# Designing a nanobody against the resolvase RusA

The target is the prophage-encoded Holliday junction resolvase RusA from Carboxydocella.

Target sequence: MSCGKEVFEFVVPGRPVPAVRMTQRGKFVKERAQQYLAYKEAVAWYAVRAGVRRINGPVAVEIIIHLADKKAGDWDNYGKAITDALNKVAYKDDRQIVDGRVIKRLCDKGEERAEVRIWKVEEVEQCG

Starting nanobody, numbered sequentially along the chain: EVQLVESGGGLVQAGGSLRLSCVASGITLFGHLTAWYRQPPGNERDWVATINRAGSDEADSVKGRFTVSRDNAKNTLYLQMNSLEPEDTATYYCWDYRYQIWGQGTLVTVSS

A model of the two together, with the target as the first chain:
């Protein structure tokens, strides 16, 4: 019996965009919401092209956020943008994520990106 | 009412061609991330091709044989399938990411 489990991996190039709350406020909030929606579509684009399939059951995710500046926003908002984007792509609902890791790293300008790994969580079964 | 409707499926001999259409109503497809998936008999639904504002891509298994495109004036997504093989037999589905909606599917049967 195969020991390995299917792991989906992909890279989203370009500066990561943090999740924002959708409100009924004015022009500036609307523009940030549009940037967020566009980023989610970009995440989905690279996931689909990498052959990501919906996982049934519990999911683990690891996200590495590469940003060129130290004053970027909270790590969890960057993670949320990506996990929200993957709803109905990698899983039915991001509540399936039982094991999530988000790492922010400093990078050179022009190297900003997100690296994403997603896999199904199995009950303990060791490969010998 | 938001709806995607596929058409153009049918029975075709190996080596033949088909063009599938996916007509959207209640939404505009222009600029959206949209995709074709297929579900072979007894198997999971697999990605075939995707298109967005910036470009398109096809799965390695169909690259060079299938081409995704859209017609903005007709609000329609297309899948041109050439050099069909029996392994391409499946129900083909159109999908829109933004609205999280699928069409009903259109059956393509490729006979050897």
């Amino acid at each position: 019996m195969s020991c390995g489990k299917e792991v989906f991996e992909f890279v989203v190039p370009g500066r990561p965009v943090p999740a924002v709350r959708m409100t009924q406020r004015g022009k500036f909030v609307k523009e940030r919401a549009q940037q967020y929606l566009a980023y989610k579509e970009a995440v989905a684009w690279y996931a689909v092209r990498a052959g990501v399939r919906r996982i049934n059951g519990p999911v683990a995710v690891e996200i590495i956020i590469h940003l060129a500046d130290k004053k970027a926003g909270d790590w969890d908002n960057y993670g949320k943008a990506i996990t929200d984007a993957l709803n109905k792509v990698a899983y039915k609902d991001d509540r399936q994520i039982v094991d999530g890791r988000v790492i922010k790293r400093l990078c050179d300008k022009g190297e900003e990106r997100a690296e994403v790994r997603i896999w199904k969580v199995e009950e303990v079964e060791q490969c010998g | 009412e938001v709806q995607l409707v596929e058409s153009g499926g049918g029975l075709v001999q190996a080596g033949g061609s088909l063009r599938l259409s996916c007509v959207a109503s209640g939404i505009t497809l222009f600029g959206h991330l949209t995709a074709w998936y297929r579900q072979p008999p007894g198997n999971e639904r697999d990605w075939v091709a995707t298109i967005n504002r910036a470009g398109s891509d096809e799965a390695d298994s169909v690259k060079g044989r299938f081409t995704v495109s859209r017609d903005n004036a007709k609000n329609t997504l297309y899948l041109q399938m050439n050099s069909l093989e029996p392994e391409d037999t499946a129900t083909y589905y159109c999908w829109d990411y933004r609205y999280q909606i699928w069409g009903q599917g259109t059956l393509v049967t490729v006979s050897s």

Every structure and effect described here is a prediction, and none rests on a binding measurement.

## The CDR loops and the target helix around Trp45

Design 1 makes Ile51→Arg, Asn52→Asp and Asp57→Glu in CDR2 of the starting template, plus Arg98→Lys in CDR3, for a large predicted loss. In the template, Asn52 rests against target Trp45, while Asp57 and Arg98 form salt bridges with target Arg49 and Glu41. Glu57 and Lys98 keep those charges but alter their reach. The variant cannot be placed reliably on the target, so the cause stays open.

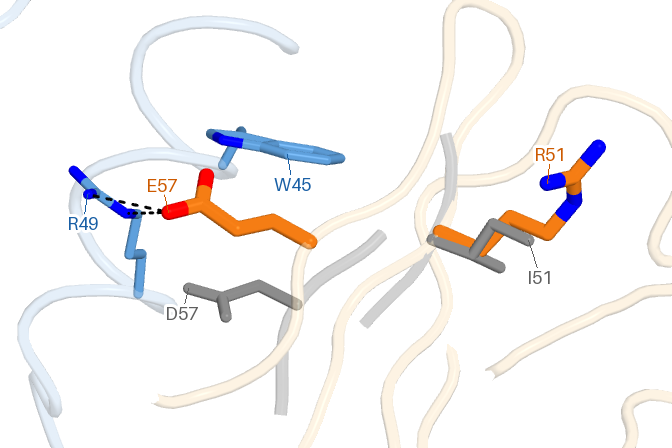
Asp57→Glu and Ile51→Arg with target Trp45 and Arg49; close-ups show old side chains in gray, new ones in orange and target residues in blue. Here and below, any dashes link polar atoms that lie close in one sampled model; the text counts only contacts that most of the models share.

Design 2, with Arg53→Lys and Ser56→Thr in CDR2, brings no appreciable predicted change, and the template stays. Neither arginine nor lysine holds a contact here, and threonine only grazes target Trp45, as serine does.

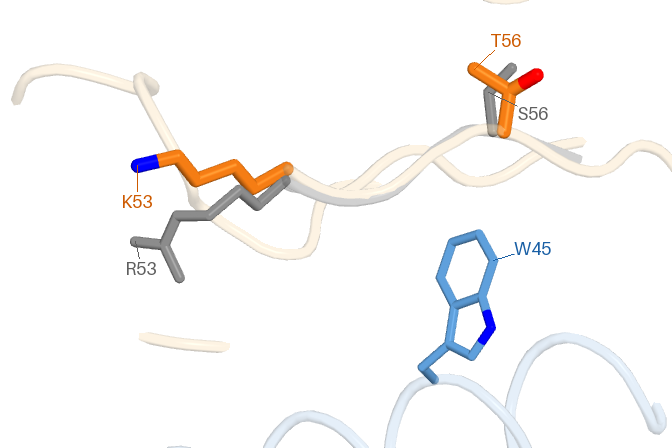
Ser56→Thr and Arg53→Lys, with target Trp45.

Design 3 pairs Tyr97→Ile with Arg98→Ala in CDR3, and the predicted loss is large. The template's Tyr97 lies against target Glu41, Ala44 and Val89 and hydrogen-bonds to the backbone of Ala85. Isoleucine lacks its ring and hydroxyl, and alanine cannot form a salt bridge. Either could matter, but the modelled complex is too uncertain to tell.

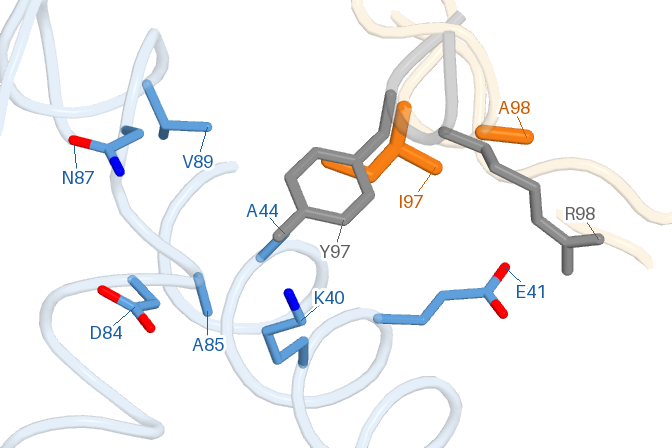
Tyr97→Ile and Arg98→Ala, with target Glu41, Ala44, Ala85 and Val89.

In design 4, Gly31→Ala in CDR1, Thr50→Arg and Gly55→Tyr in CDR2, and Tyr97→Asn give a large predicted loss, with no dependable binding mode. The template's Thr50 sits against target Trp45, Val48 and Arg49, where an arginine could be crowded and repelled. Asparagine also offers much less surface than Tyr97.

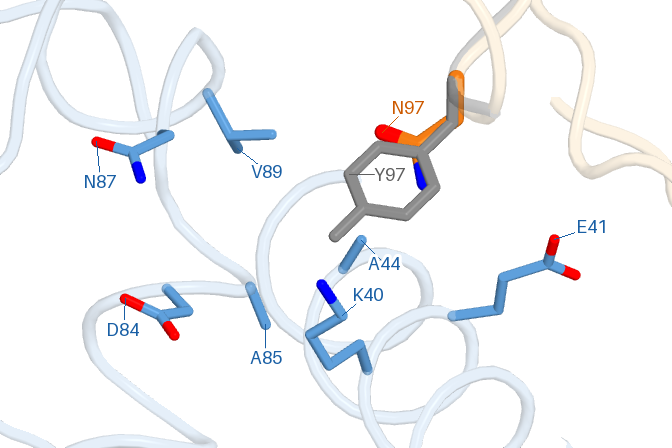
Tyr97→Asn overlaid on the template's pose, with target Glu41, Ala44 and Val89.

Design 5 combines His32→Phe and Leu33→Ile in CDR1 with Ser56→Lys and Tyr97→Phe. Predicted binding suffers a large loss, and the placement is unresolved. Isoleucine moves the branch point of Leu33, which meets target Ala44 and Trp45, and phenylalanine drops the hydroxyl of Tyr97. Both look conservative, though the other two mutations may share the blame.

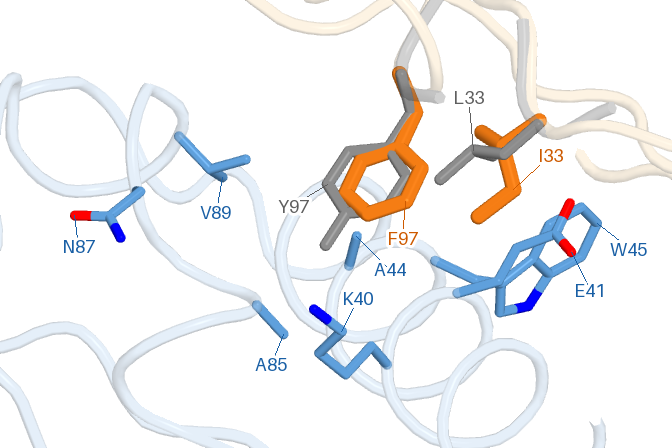
Tyr97→Phe and Leu33→Ile, with target Ala44, Trp45, Ala85 and Val89.

For design 6, Gly31→Arg, Asn52→Asp, Tyr97→Arg and Arg98→Leu amount to a large predicted loss. Leucine gives up the charge that pairs with target Glu41, and a flexible arginine replaces the ring beside target Ala44 and Val89. No trustworthy complex emerges to separate these effects.

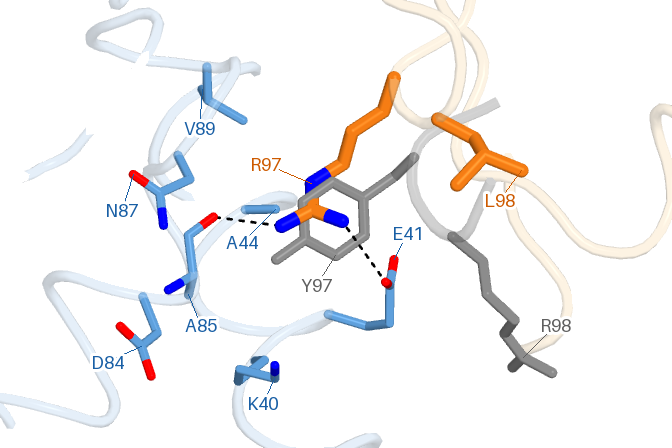
Tyr97→Arg and Arg98→Leu, with target Glu41, Ala44 and Val89.

Design 7 carries Ile51→Phe, Ser56→Arg, Trp95→Tyr and Tyr97→Ser, at a large predicted loss. In the template, CDR3's Trp95 covers target Val48 and Val89, next to Tyr97. Shrinking both aromatics plausibly leaves this hydrophobic patch poorly filled, although the new arrangement is uncertain.

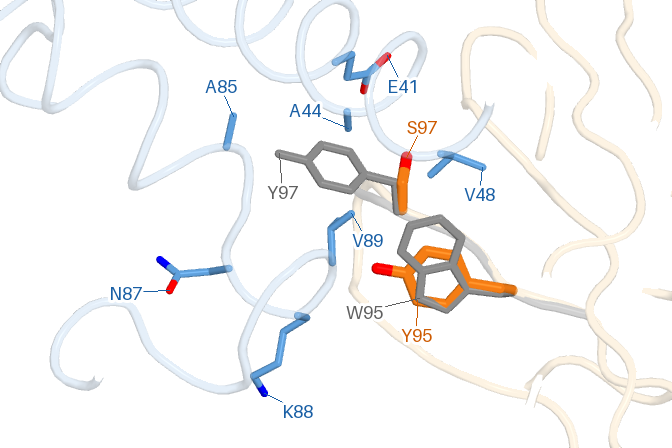
Tyr97→Ser and Trp95→Tyr overlaid on the template's pose, with target Ala44, Val48 and Val89.

Design 8 makes Gly55→Ala and Ser56→Thr and earns a predicted gain, so it becomes the template. Gly55 only skims target Trp45, whereas alanine sets a methyl group against it. Thr56 remains marginal, as in design 2. That points to Ala55 as the likelier contributor, though it is never tested alone.

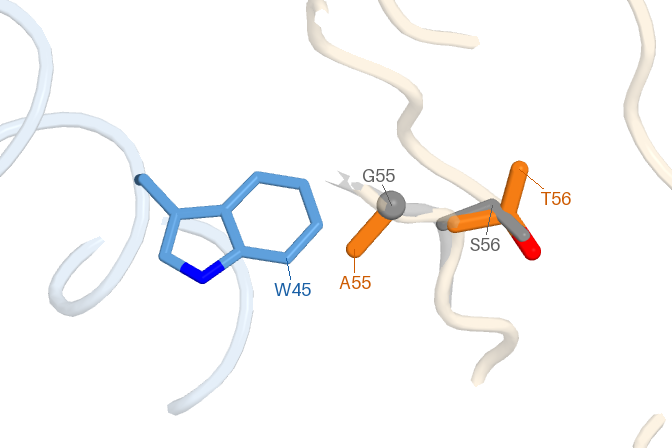
Gly55→Ala and Ser56→Thr, with target Trp45.

With Gly31→Glu, Leu33→Met, Ile51→Leu and Asp57→His, design 9 shows a large predicted loss and no reliable placement. Glu31 puts a negative charge at a position near target Glu41. Histidine removes the charge of Asp57, which in this template touches target Trp45 as well as pairing with Arg49. Either may contribute.

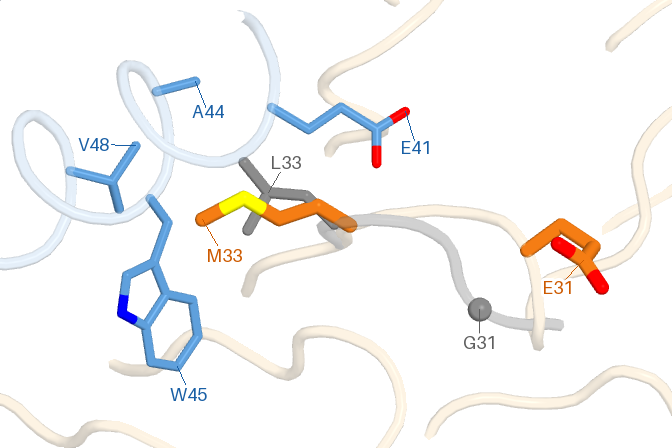
Leu33→Met and Gly31→Glu overlaid on the template's pose, with target Glu41, Ala44 and Trp45.

Design 10 introduces Leu33→Lys, Ile51→Leu, Asp57→Ile and Tyr97→Asp. A large predicted loss follows, again without a credible complex. Positions 33 and 97 both cover target Ala44 in the template, and burying charges against such nonpolar surface is usually costly. Asp97 could also repel target Glu41.

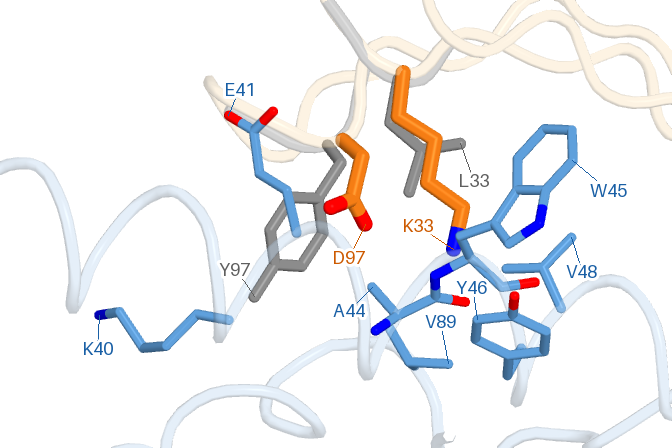
Tyr97→Asp and Leu33→Lys overlaid on the template's pose, with target Glu41, Ala44, Trp45 and Val89.

## CDR3 and the target loops at Arg54 and Lys88

Design 11 joins Phe30→Glu in CDR1 and Arg53→Lys with Tyr99→Asp and Gln100→Asp in CDR3. The result is a predicted gain, and all four pass into the template. Like glutamine, Asp100 lies against target Lys88, but it adds a salt bridge to target Arg54. An acid suits these two basic neighbours. The other three positions hold no lasting contact before or after, so the bridge is a plausible, unisolated explanation.

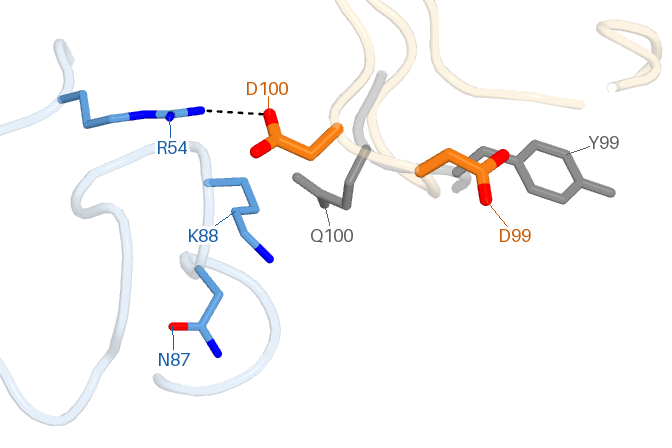
Gln100→Asp and Tyr99→Asp, with target Arg54 and Lys88.

In design 12, Gly31→Tyr, Leu33→Phe, Ile51→Phe and Tyr97→Gln produce a large predicted loss. Gln97 loses the hydrogen bond to target Ala85 and only brushes Asn87, Lys88 and Val89. Phe33 trades target Glu41 for Val48, while Tyr31 and Phe51 find no partner. The binder's Thr50 leaves target Val48, and its Trp95 leaves Val89. A new salt bridge from binder Lys53 to target Glu41 apparently cannot offset the looser core.

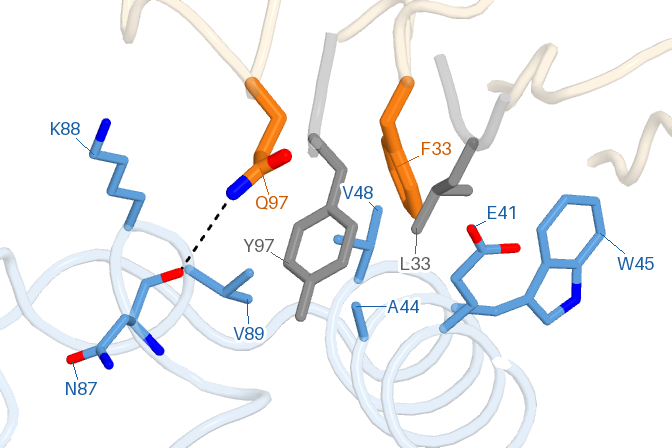
Tyr97→Gln and Leu33→Phe, with target Ala44, Trp45, Val48 and Val89.

## The centre of the interface and its charged rim

Design 13 tries Asn52→Arg and Asp57→Val; predicted binding is essentially unchanged, and the template is kept. Arg52 still meets target Trp45. Val57 touches target Trp45 and Arg49 but cannot form the salt bridge.

The binder also shifts. Its Leu33 and Tyr97 gain hydrogen bonds involving backbone, to target Glu41 and Lys40 respectively, and its Trp95 reaches Lys88. Meanwhile, framework Asp46 loses a bridge to target Arg53, framework Trp47 leaves Arg49, and Thr50 leaves Val48. These exchanges seem to balance, so the Asp57 bridge is dispensable in at least this setting.

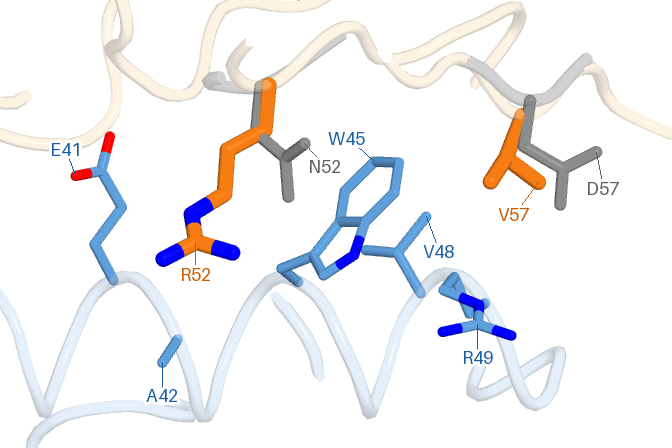
Asp57→Val and Asn52→Arg, with the template laid onto the new pose beside target Trp45 and Arg49.

Design 14 makes Ile51→Thr, Asp57→Gly, Arg98→Gly and Asp100→Ser, and the predicted loss is large. Salt bridges to target Arg49, Glu41 and Arg54 vanish together. Ser100 still meets target Lys88 and position 51 stays marginal, but Gly57, unlike valine, hardly reaches Trp45 or Arg49. Losing both charge pairing and side-chain surface probably explains the result.

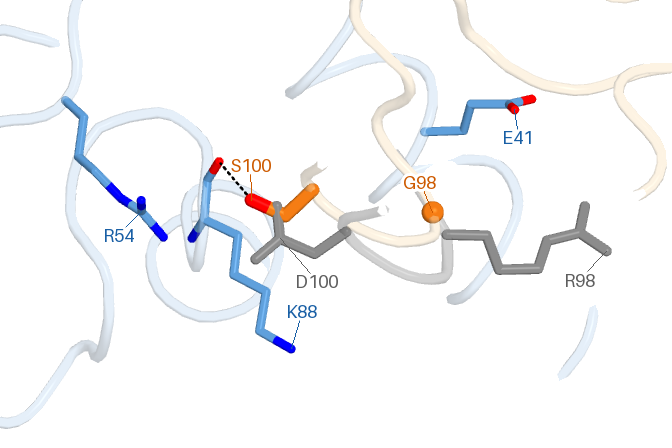
Asp100→Ser and Arg98→Gly, with target Glu41, Arg54 and Lys88.

His32→Asn and Leu33→Asn give design 15 a predicted loss. Position 32 gives up its faint contact with target Glu41. Asn33 keeps Trp45 and hydrogen-bonds to the backbone of Glu41, but no longer covers Ala44. The new bond seems a poor exchange for leucine's hydrophobic fit.

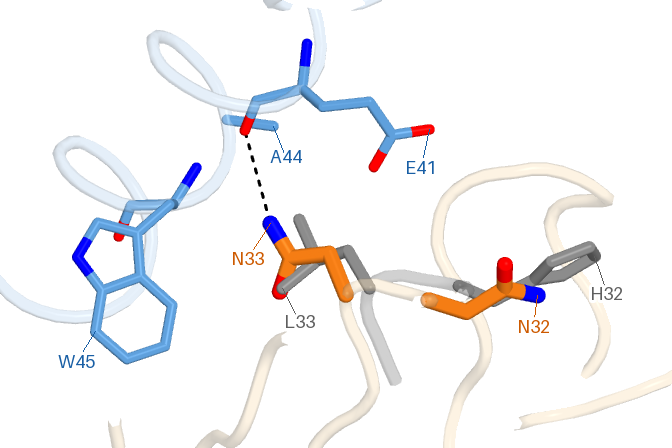
Leu33→Asn and His32→Asn, with target Glu41, Ala44 and Trp45.

Design 16, bearing Asn52→Lys, Asp57→Leu, Tyr97→Ile and Arg98→Thr, incurs a large predicted loss and cannot be positioned with confidence. Its CDR2 mutations resemble the tolerated pair in design 13. Suspicion therefore falls on CDR3, which, as in design 3, lacks both the Tyr97 ring and the charge facing target Glu41.

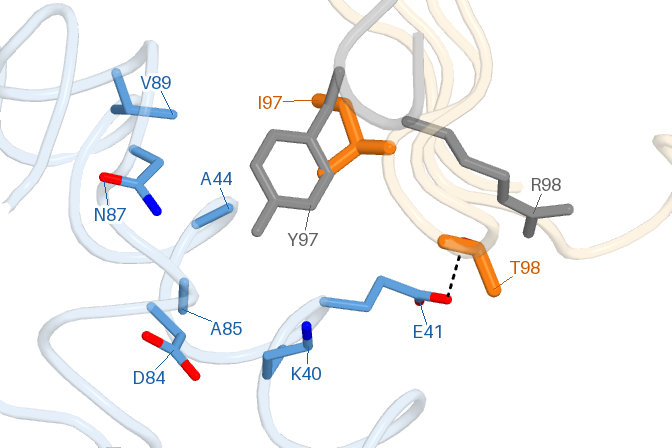
Tyr97→Ile and Arg98→Thr, with target Glu41, Ala44, Ala85 and Val89.

Design 17 combines His32→Arg and Thr34→Leu in CDR1 with Thr50→Val and Ala54→Gly in CDR2. A predicted gain makes it the template. Valine swaps threonine's hydroxyl for a methyl, which suits target Trp45 and Val48, and it restores contact with Arg49. Arg32 only grazes target Glu41, and positions 34 and 54 remain out of contact.

Elsewhere, binder Trp47 gains a hydrogen bond to the backbone of target Val48, and binder Lys53 pairs with target Glu41. The loops may be settling differently, so no single mutation takes the credit.

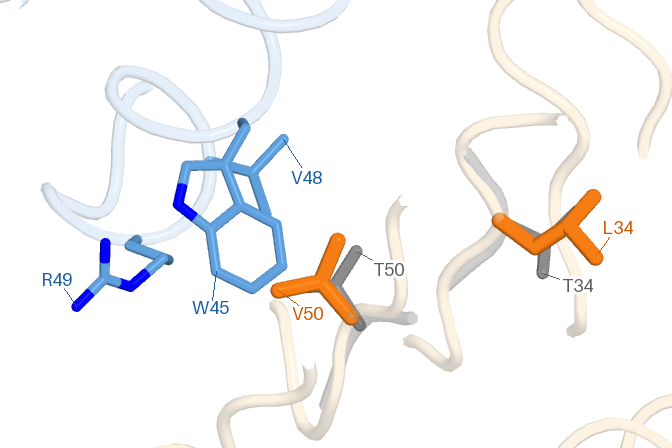
Thr50→Val and Thr34→Leu, with target Trp45, Val48 and Arg49.

In design 18, Gly31→His, Tyr97→Arg, Asp99→Thr and Asp100→Ser lead to a large predicted loss. Arg97 keeps target Ala44, Val89 and the hydrogen bond to Ala85, but lets go of Lys40 and Glu41. Ser100 exchanges the bridge to target Arg54 for a hydrogen bond to the backbone of Lys88. His31 and Thr99 offer little contact, and binder Trp47 loses its hydrogen bond. Keeping the Ala85 bond is evidently not enough.

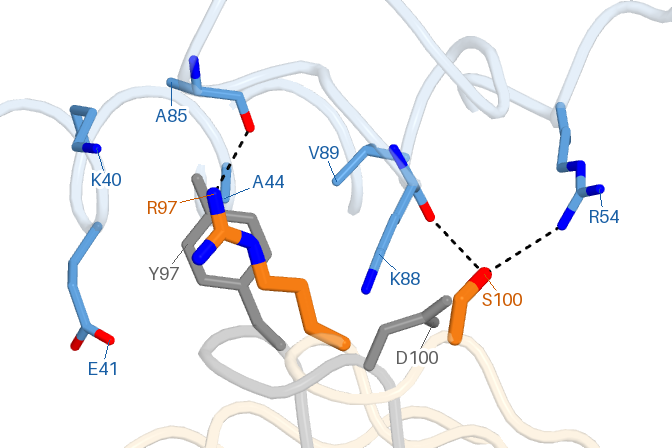
Tyr97→Arg and Asp100→Ser, with target Glu41, Arg54, Ala85 and Lys88.

## The whole interface

Design 17 is the best overall, carrying the mutations of designs 8 and 11 along with its own. It shows a large predicted gain over the start, and its interface is modelled with confidence.

Final sequence: EVQLVESGGGLVQAGGSLRLSCVASGITLEGRLLAWYRQPPGNERDWVAVINKGATDEADSVKGRFTVSRDNAKNTLYLQMNSLEPEDTATYYCWDYRDDIWGQGTLVTVSS

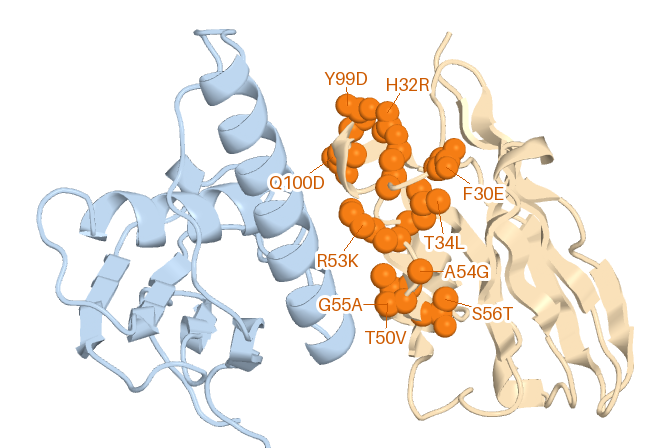
The final complex, with the target pale blue, the binder pale orange and side chains that differ from the start as orange spheres.

The predictions favor close, largely nonpolar cover of target Ala44, Trp45, Val48 and Val89. The binder supplies this with aromatics at Trp47, Trp95 and Tyr97, a leucine at 33, and compact side chains at Val50 and Ala55. Every design replacing Tyr97 or Leu33 shows a predicted loss, though always alongside other mutations.

Around that core, the predictions favor complementary charges. Binder Arg98 and Lys53 pair with target Glu41, while binder Glu44, Asp57 and Asp100 pair with target Arg53, Arg49 and Arg54 respectively. Binder positions 52 and 57 allow some latitude, since arginine and valine are tolerated there together.

The predictions argue against replacing Tyr97 or Arg98, putting polar or charged side chains at position 33, and stripping several salt bridges at once.